# Antibody Fv Mutants Against a DUF1830 Domain-Containing Protein

Target sequence, from a DUF1830 domain-containing protein of Nostocales: MSDLCFYKNTTSQIQILRISHSTNCDFEEIVFPGEQMLFEAFPQAELEIHMDSTTGTTLINKILCSNLQVYG

Starting antibody Fv: VH: EVQLVQSGAEVKKPGESLKISCKGSGYSFNVFKIGWVRQMPGKGLEWMGDIWPALSDTTYSEKFKVQVTISADKSISTAYLQWSSLKASDTAMYYCARDSLSEGGLSINGFAYWGQGTLVTVSS VL: DIVMTQTPLSLSVTPGQPASISCRSSQSFDFKGLQNRLHWYLQKPGQSPQLLIYKLSNRYSGVPDRFSGSGSGTDFTLKISRVEAEDVGVYYCSQYYNGTTTFGQGTKVEIK

A model of the two together, with the target as the first chain:
Amino acid sequence: MSDLCFYKNTTSQIQILRISHSTNCDFEEIVFPGEQMLFEAFPQAELEIHMDSTTGTTLINKILCSNLQVYG
Amino acid sequence: EVQLVQSGAEVKKPGESLKISCKGSGYSFNVFKIGWVRQMPGKGLEWMGDIWPALSDTTYSEKFKVQVTISADKSISTAYLQWSSLKASDTAMYYCARDSLSEGGLSINGFAYWGQGTLVTVSS
Amino acid sequence: DIVMTQTPLSLSVTPGQPASISCRSSQSFDFKGLQNRLHWYLQKPGQSPQLLIYKLSNRYSGVPDRFSGSGSGTDFTLKISRVEAEDVGVYYCSQYYNGTTTFGQGTKVEIK
């Protein structure tokens, strides 16, 4: 069962978000500095955070989506 | 069903305070951002700001930043838009609206659900 | 601040004919082919706004396929392939960027 997850780009850099495990589909979205993103993901999925570079994107972090859950 | 129900129309005088409400139901209220949109008579839509209730995270349009206060009471699933001192130029329709998820489960950072609007009339 | 400029501001259309509405942003938000957060809304007379198209070209649930969105850079277009009487109202584009939303000034669509 998927959970609602939250991510905010607290850095001054443009980030690209990717999810490698989602029953709805994989996604790729840009998150500008200070922007927030709400998304559905399975708790075992990983959110990949990529930095823009001149040769493409560079993976800078992976976060288990169970650590990003939003409790209402 | 997702519903946003706003408080009723208001007739006020300049200088009076006002707090209008937007009650969300049919979803997890704290999780989704609620925005406020002004529409002056005969004019277009203007985004005023929003609140993320779970985080008490409020963002304001620069135009409205010092003119209104946006808040929420999570215990009753209600967001508020508030003026300390109304002006005649505050006469408008005010909508609340909620962010949405796309088919892929990702927020669109846009408004698919809208309240019915609250007409505020400020006249002497 | 972002400015969203819509043209035309008013459009009178014969039923069954196509219509096209333009929206131009004061700056580009395209980034390495990633989608822009550009949305289209319709406000029918006496009603709250309703979402039509999100993120350039995606039709929201329940929106007829005669509505389509496209664009890139700073120039975006909403097309209605065959205008029907129920399509009258004011159309707004919007851009979400860095936590804020900006609406265009609106395009009124009427049946002539």

The site consists mostly of strands. VH covers target Leu4, Phe6 and Leu38 and runs its CDR-H3 along the strand carrying Leu38 and Glu40, while VL faces target Glu29, Ile30 and Phe32. Numbering is sequential within each chain and follows no antibody scheme.

All structures and binding effects described here are inferred by computation, not measured. Each mutant is compared with the baseline, the best design so far, which is initially the starting Fv.

## 1. VH leucine 106 to glycine

The mutant scores level with the baseline and is not kept. The CDR-H3 leucine rests against target Phe27, Glu29 and Met37, which glycine only grazes. The contacts do not explain why losing this packing costs so little.

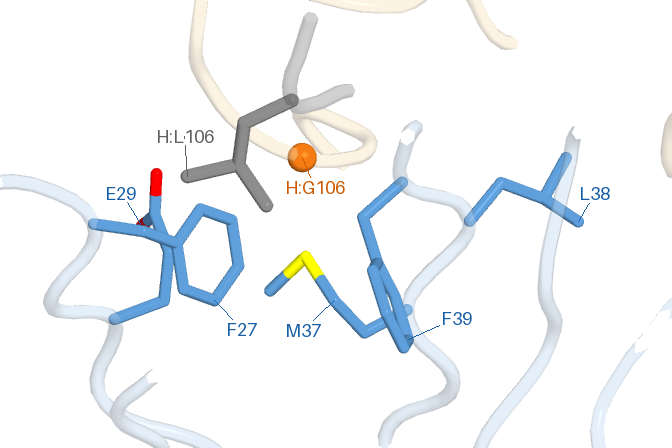
VH leucine 106 (gray) to glycine (orange), with target Phe27, Glu29, Met37, Leu38 and Phe39 in blue. Here and below, any dashes link polar atoms that lie close in one sampled model; some don't hold up in repeat predictions, and the text doesn't count them.

## 2. VH serine 107 to leucine and VL lysine 55 to asparagine

This pair is predicted to diminish binding greatly and is discarded. The serine hydrogen-bonds to the backbone of target Leu38, and the lysine forms a salt bridge with target Glu29. The mutant cannot be placed reliably, so crowding and charge loss remain only possible causes.

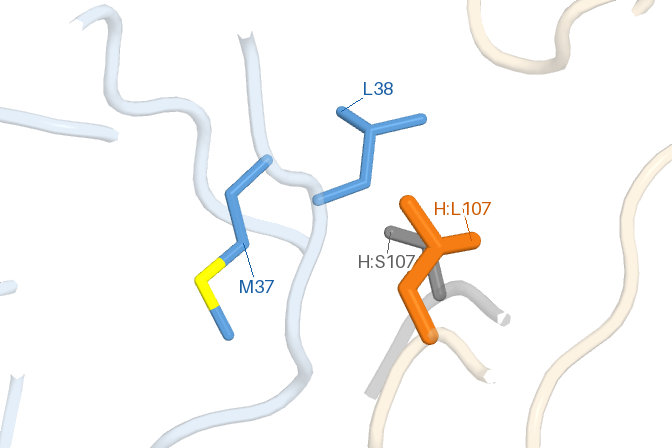
VH serine 107 to leucine, beside target Met37 and Leu38.

## 3. VH aspartate 57 to tryptophan and VL tyrosine 97 to tryptophan

Predicted affinity is lower, and the baseline stands. The aspartate pairs with target Lys8 and hydrogen-bonds to Gln36, while the tyrosine lies against target Phe32. Tryptophan cannot supply the salt bridge, but the new pose is uncertain and neither mutation is isolated.

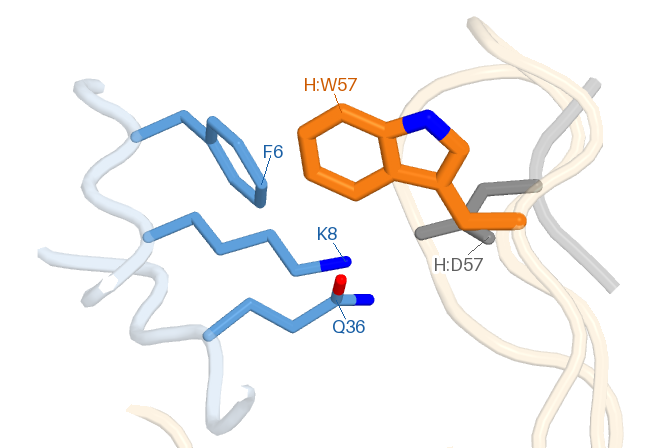
VH aspartate 57 to tryptophan, with target Phe6, Lys8 and Gln36.

## 4. VH glycine 105 to leucine

Predicted binding is essentially unchanged, and glycine stays. Its backbone hydrogen bond with target Glu40 gives way to a glancing contact with Leu38. The pose shifts, shedding some VH packing while VH Trp52 gains target Met37, which may partly compensate.

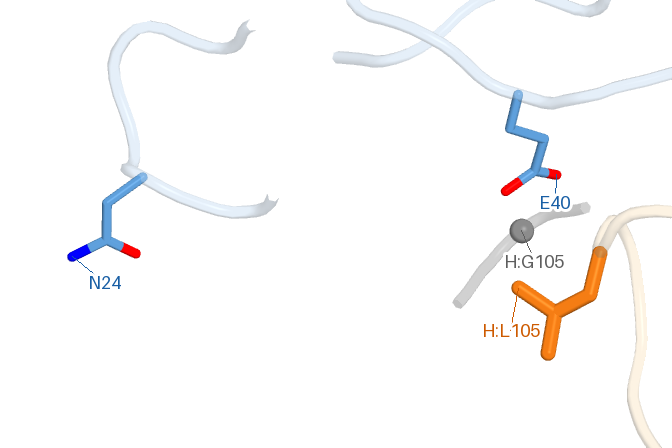
VH glycine 105 to leucine, near target Asn24 and Glu40.

## 5. VH aspartate 57 to tyrosine and VL phenylalanine 31 to leucine

The mutant scores below the baseline and is dropped. It removes the charge facing target Lys8 and shrinks a side chain that covers target Ile14, Ile16, Ile30 and Asp52. No dependable pose emerges, and either change could be responsible.

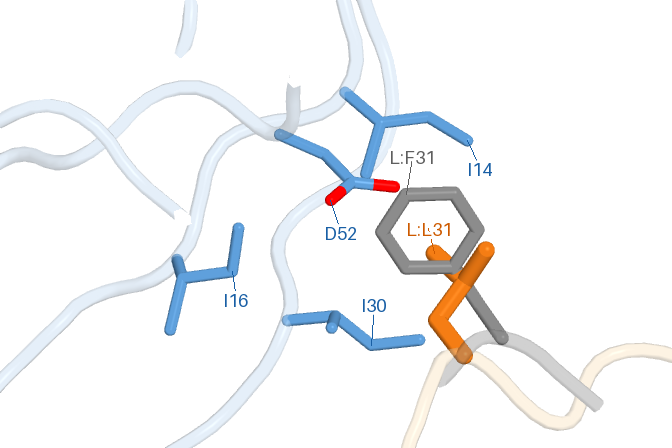
VL phenylalanine 31 to leucine, among target Ile14, Ile16, Ile30 and Asp52.

## 6. VH leucine 55 to valine

The mutation is computed to be neutral and is not adopted. The shorter CDR-H2 side chain loses steady contact with target Phe6, suggesting that leucine's packing there contributes little.

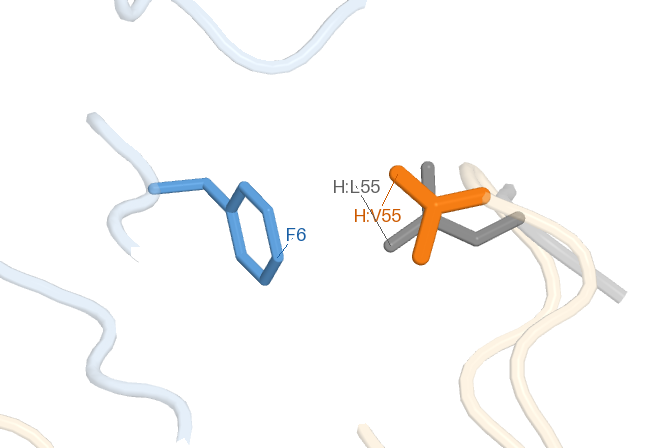
VH leucine 55 to valine, beside target Phe6.

## 7. VL tyrosine 97 to isoleucine

Predicted affinity is about the same, so tyrosine remains. Both side chains pack against target Phe32, implying that this CDR-L3 contact does not require a ring. Elsewhere, VL Arg37 loses its salt bridge with target Glu29.

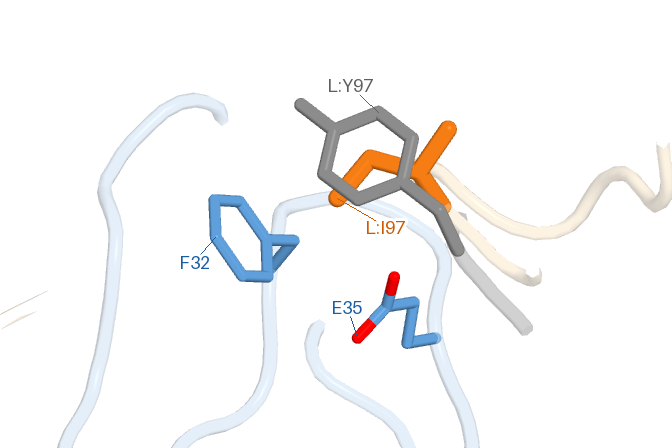
VL tyrosine 97 to isoleucine, with target Phe32 and Glu35.

## 8. VH phenylalanine 32 to tyrosine

The mutant scores on a par with the baseline, which is retained. Either CDR-H1 ring lies against target Leu4 and Leu38, and the added hydroxyl appears to be tolerated without benefit.

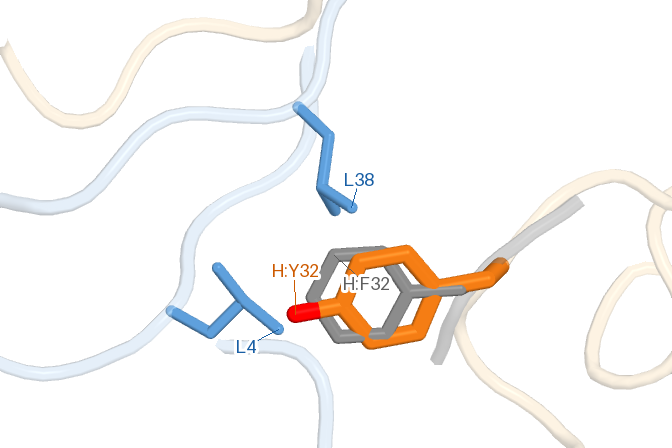
VH phenylalanine 32 to tyrosine, beside target Leu4 and Leu38.

## 9. VL arginine 37 to tyrosine

This mutant is predicted to bind more weakly and is set aside. Arginine offers a salt bridge to target Glu29 and a hydrogen bond to the Ile30 backbone, whereas tyrosine yields no trustworthy pose. Mutant 7 loses the bridge without penalty, so arginine's hydrogen bonding or shape may also matter.

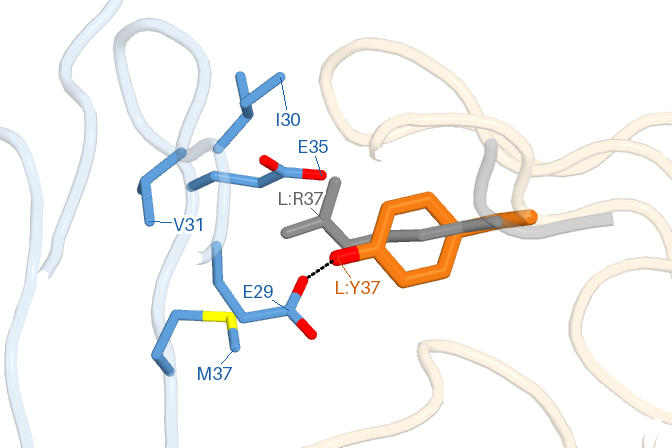
VL arginine 37 to tyrosine, with target Glu29, Ile30, Val31, Glu35 and Met37.

## 10. VH serine 28 to glycine and VH glycine 105 to alanine

The combination is computed to be unfavorable and is not kept. VH Ser28 only brushes target Gly72, and VH Gly105 bonds to the backbone of target Glu40. The mutant's placement is unresolved, and because leucine is tolerated at VH position 105, bulk alone is an unlikely explanation.

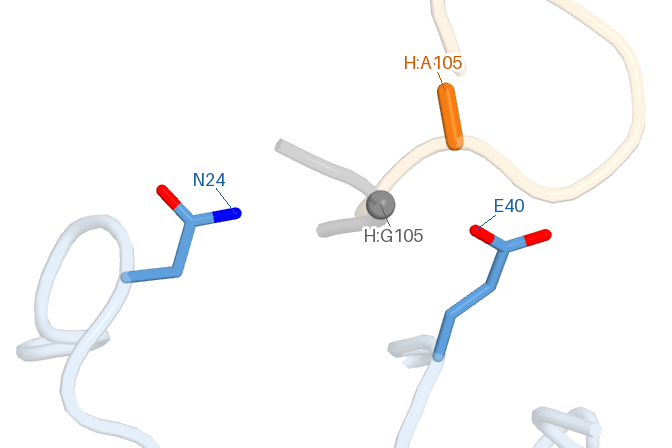
VH glycine 105 to alanine, near target Asn24 and Glu40.

## 11. VL glycine 33 to tyrosine

The mutation is predicted to boost binding and enters the baseline. Glycine makes no lasting contact, whereas tyrosine lies against target Ile14, Ile30 and Phe32 and hydrogen-bonds to Asp52. A ring with a polar tip plausibly suits this hydrophobic patch and its acidic border. Neighboring CDR-L1 contacts rearrange: VL Phe29 reaches target Ile14, while VL Phe31 leaves target Ile14, Ile16 and Ile30.

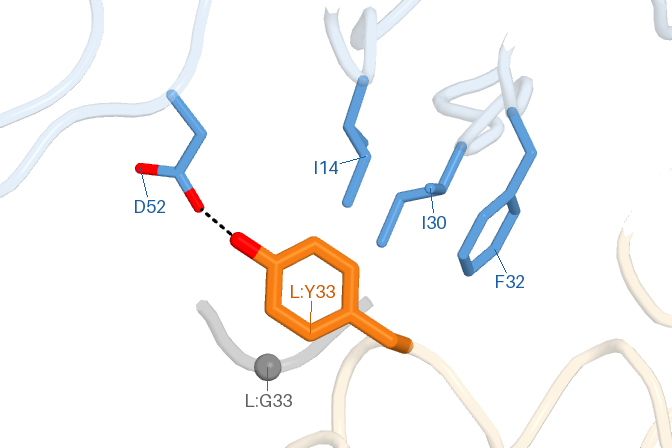
VL glycine 33 to tyrosine, with the old binder overlaid on the new pose beside target Ile14, Ile30, Phe32 and Asp52.

## 12. VH alanine 54 to histidine and VH leucine 55 to aspartate

The mutant scores above the baseline, and both mutations are carried forward. Unlike alanine, which has no stable contact, histidine packs against target Phe6 and Val70. Aspartate largely gives up leucine's contact with Phe6, and VH Trp52 gains a hydrogen bond to target Gln36. The gains may outweigh losses in VL, including the salt bridge from VL Lys55 to target Glu29.

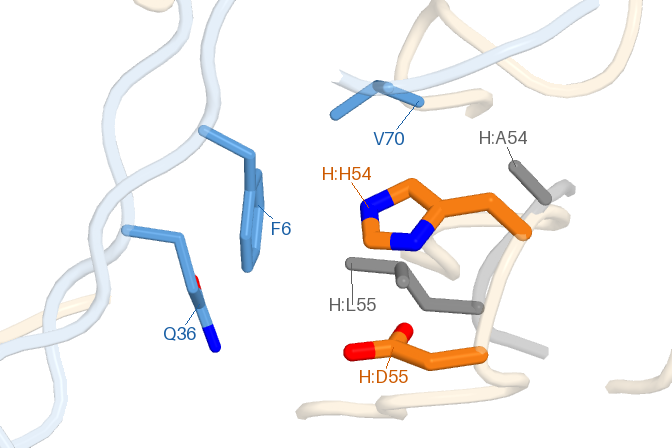
VH alanine 54 to histidine and leucine 55 to aspartate, with target Phe6, Gln36 and Val70.

## 13. VH aspartate 55 to isoleucine

Predicted affinity hardly moves, and aspartate stays. Isoleucine restores packing against target Phe6, while VL contacts are both gained and lost. This tolerance at VH position 55 suggests that histidine accounts for most of the preceding gain.

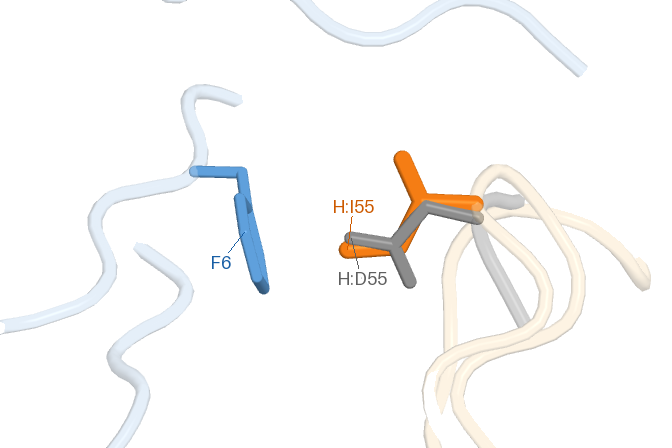
VH aspartate 55 to isoleucine, beside target Phe6.

## 14. VL phenylalanine 31 to asparagine

The mutant is predicted to bind more tightly and becomes the baseline. Phenylalanine by now has no steady target contact, and asparagine only skims target Ile30. Replacing an idle hydrophobic ring may let the loop settle, since VL Tyr33 gains target Ile16. Farther away, VH His54 and Asp55 replace VH Trp52 as hydrogen-bond partners of target Gln36, so the benefit seems indirect.

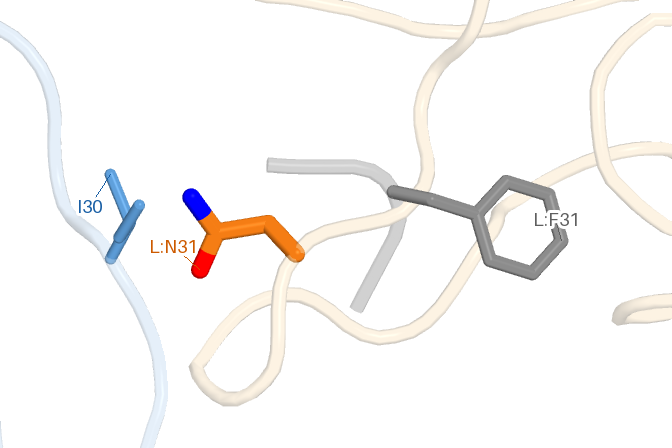
VL phenylalanine 31 to asparagine, near target Ile30.

## 15. VH valine 31 to threonine and VH glycine 105 to methionine

Predicted affinity is lower, and neither mutation is kept. Valine touches target Leu4, Leu38 and Val70, of which threonine retains only Leu38. Methionine trades glycine's backbone bond with target Glu40 for packing against Phe27, Glu29 and Met37. VH Leu101 also loses target Leu38 and Glu40, suggesting a costly rearrangement of CDR-H3.

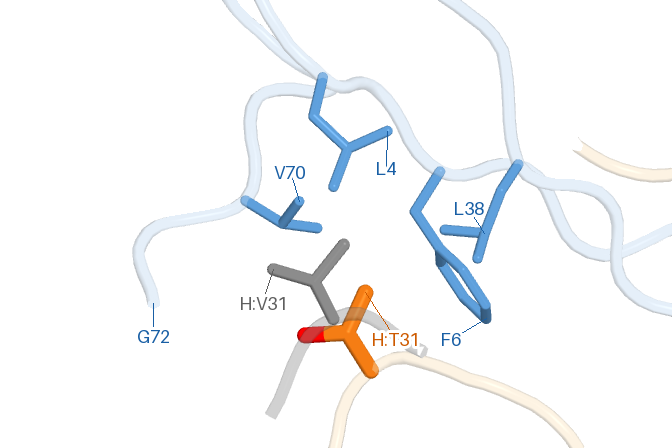
VH valine 31 to threonine in the double mutant, with target Leu4, Phe6, Leu38, Val70 and Gly72.

## 16. VH valine 31 to threonine

Alone, this mutation is computed to be neutral, and the baseline holds. Threonine, branched like valine, preserves the contacts with target Leu4, Leu38 and Val70. The preceding loss therefore probably stems from methionine, by itself or in combination.

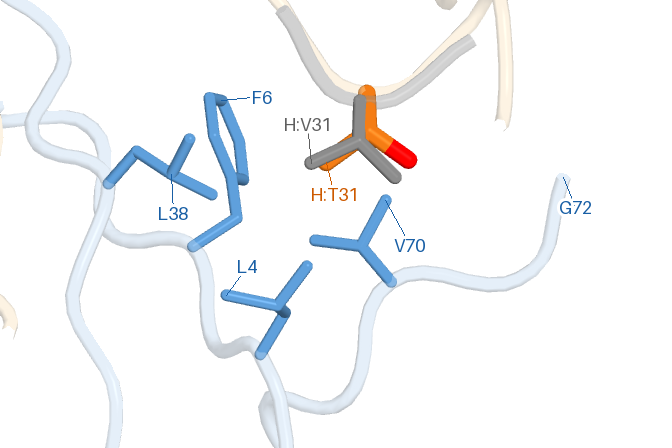
VH valine 31 to threonine, with target Leu4, Phe6, Leu38, Val70 and Gly72.

## 17. VH serine 107 to glycine and VL leucine 34 to phenylalanine

The pair scores about even with the baseline and is not adopted. Glycine keeps the backbone hydrogen bond with target Leu38, which needs no side chain. Phenylalanine makes less contact with target Ile30 than leucine does, but VL Asn31 now packs there and may compensate.

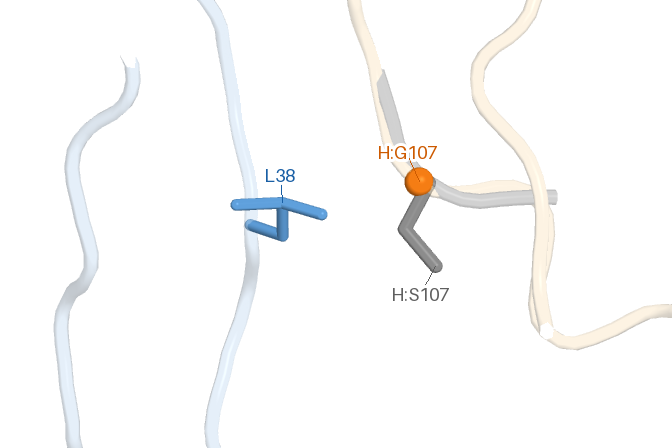
VH serine 107 to glycine, beside target Leu38.

## 18. VH phenylalanine 32 to asparagine

The mutant is predicted to bind far more weakly and is rejected. Phenylalanine presses against target Leu38, which asparagine scarcely reaches, and the backbones of VL Tyr33 and Gln35 lose hydrogen bonds to target Ile30 and Glu29. Given the earlier tolerance of tyrosine, a large ring here may help seat the whole Fv.

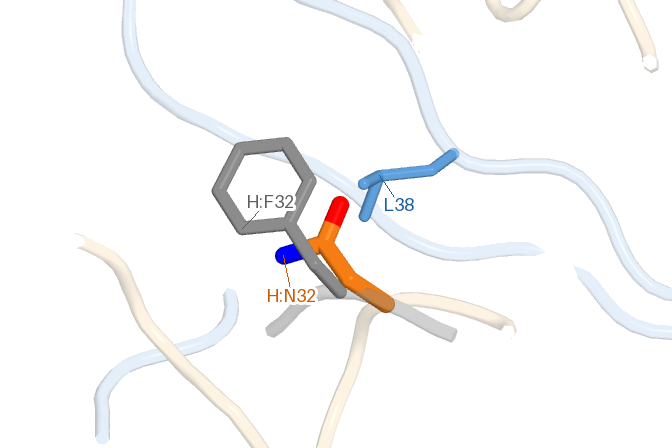
VH phenylalanine 32 to asparagine, beside target Leu38.

## The best design and what the predictions favor

Mutant 14 is the best design, differing from the start at VH His54, VH Asp55, VL Asn31 and VL Tyr33. It scores far above the starting Fv, although its interface is predicted with only moderate confidence.

Final sequence: VH: EVQLVQSGAEVKKPGESLKISCKGSGYSFNVFKIGWVRQMPGKGLEWMGDIWPHDSDTTYSEKFKVQVTISADKSISTAYLQWSSLKASDTAMYYCARDSLSEGGLSINGFAYWGQGTLVTVSS VL: DIVMTQTPLSLSVTPGQPASISCRSSQSFDNKYLQNRLHWYLQKPGQSPQLLIYKLSNRYSGVPDRFSGSGSGTDFTLKISRVEAEDVGVYYCSQYYNGTTTFGQGTKVEIK

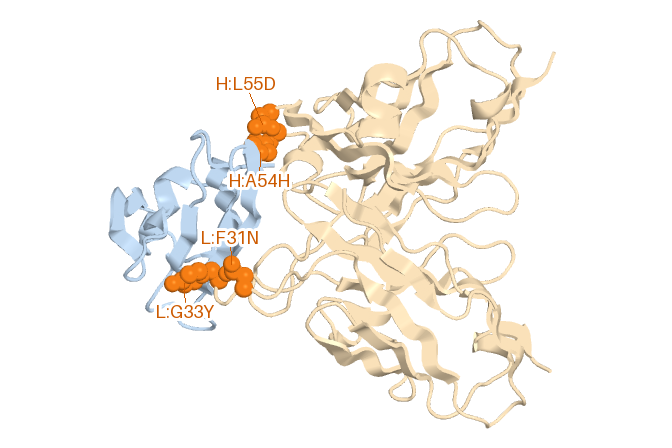
The final complex, with the target pale blue, the binder pale orange and the side chains that differ from the start as orange spheres.

The predictions favor rings over both hydrophobic patches of this target. In VH, that means phenylalanine or tyrosine at position 32 against target Leu38, and probably histidine at 54 against target Phe6, beside the unvaried VH Trp52. In VL, it means tyrosine at 33 over target Ile16 and Ile30 and, once that is present, the smaller, polar asparagine at 31.

They also favor VL Arg37 opposite target Glu29 and, less certainly, VH Asp57 opposite target Lys8, since the latter changes only in double mutants. CDR-H3 meets target Leu38 and Glu40 backbone to backbone, for which small residues at VH positions 105 and 107 suffice. VH positions 31, 55 and 106 and VL position 97 tolerate the single substitutions tried.

The clearest changes to avoid are a small polar residue at VH position 32 and tyrosine in place of VL Arg37. Aromatics at VH 57, methionine at VH 105 and leucine at VH 107 also warrant caution, although each is computed to be unfavorable only as part of a pair.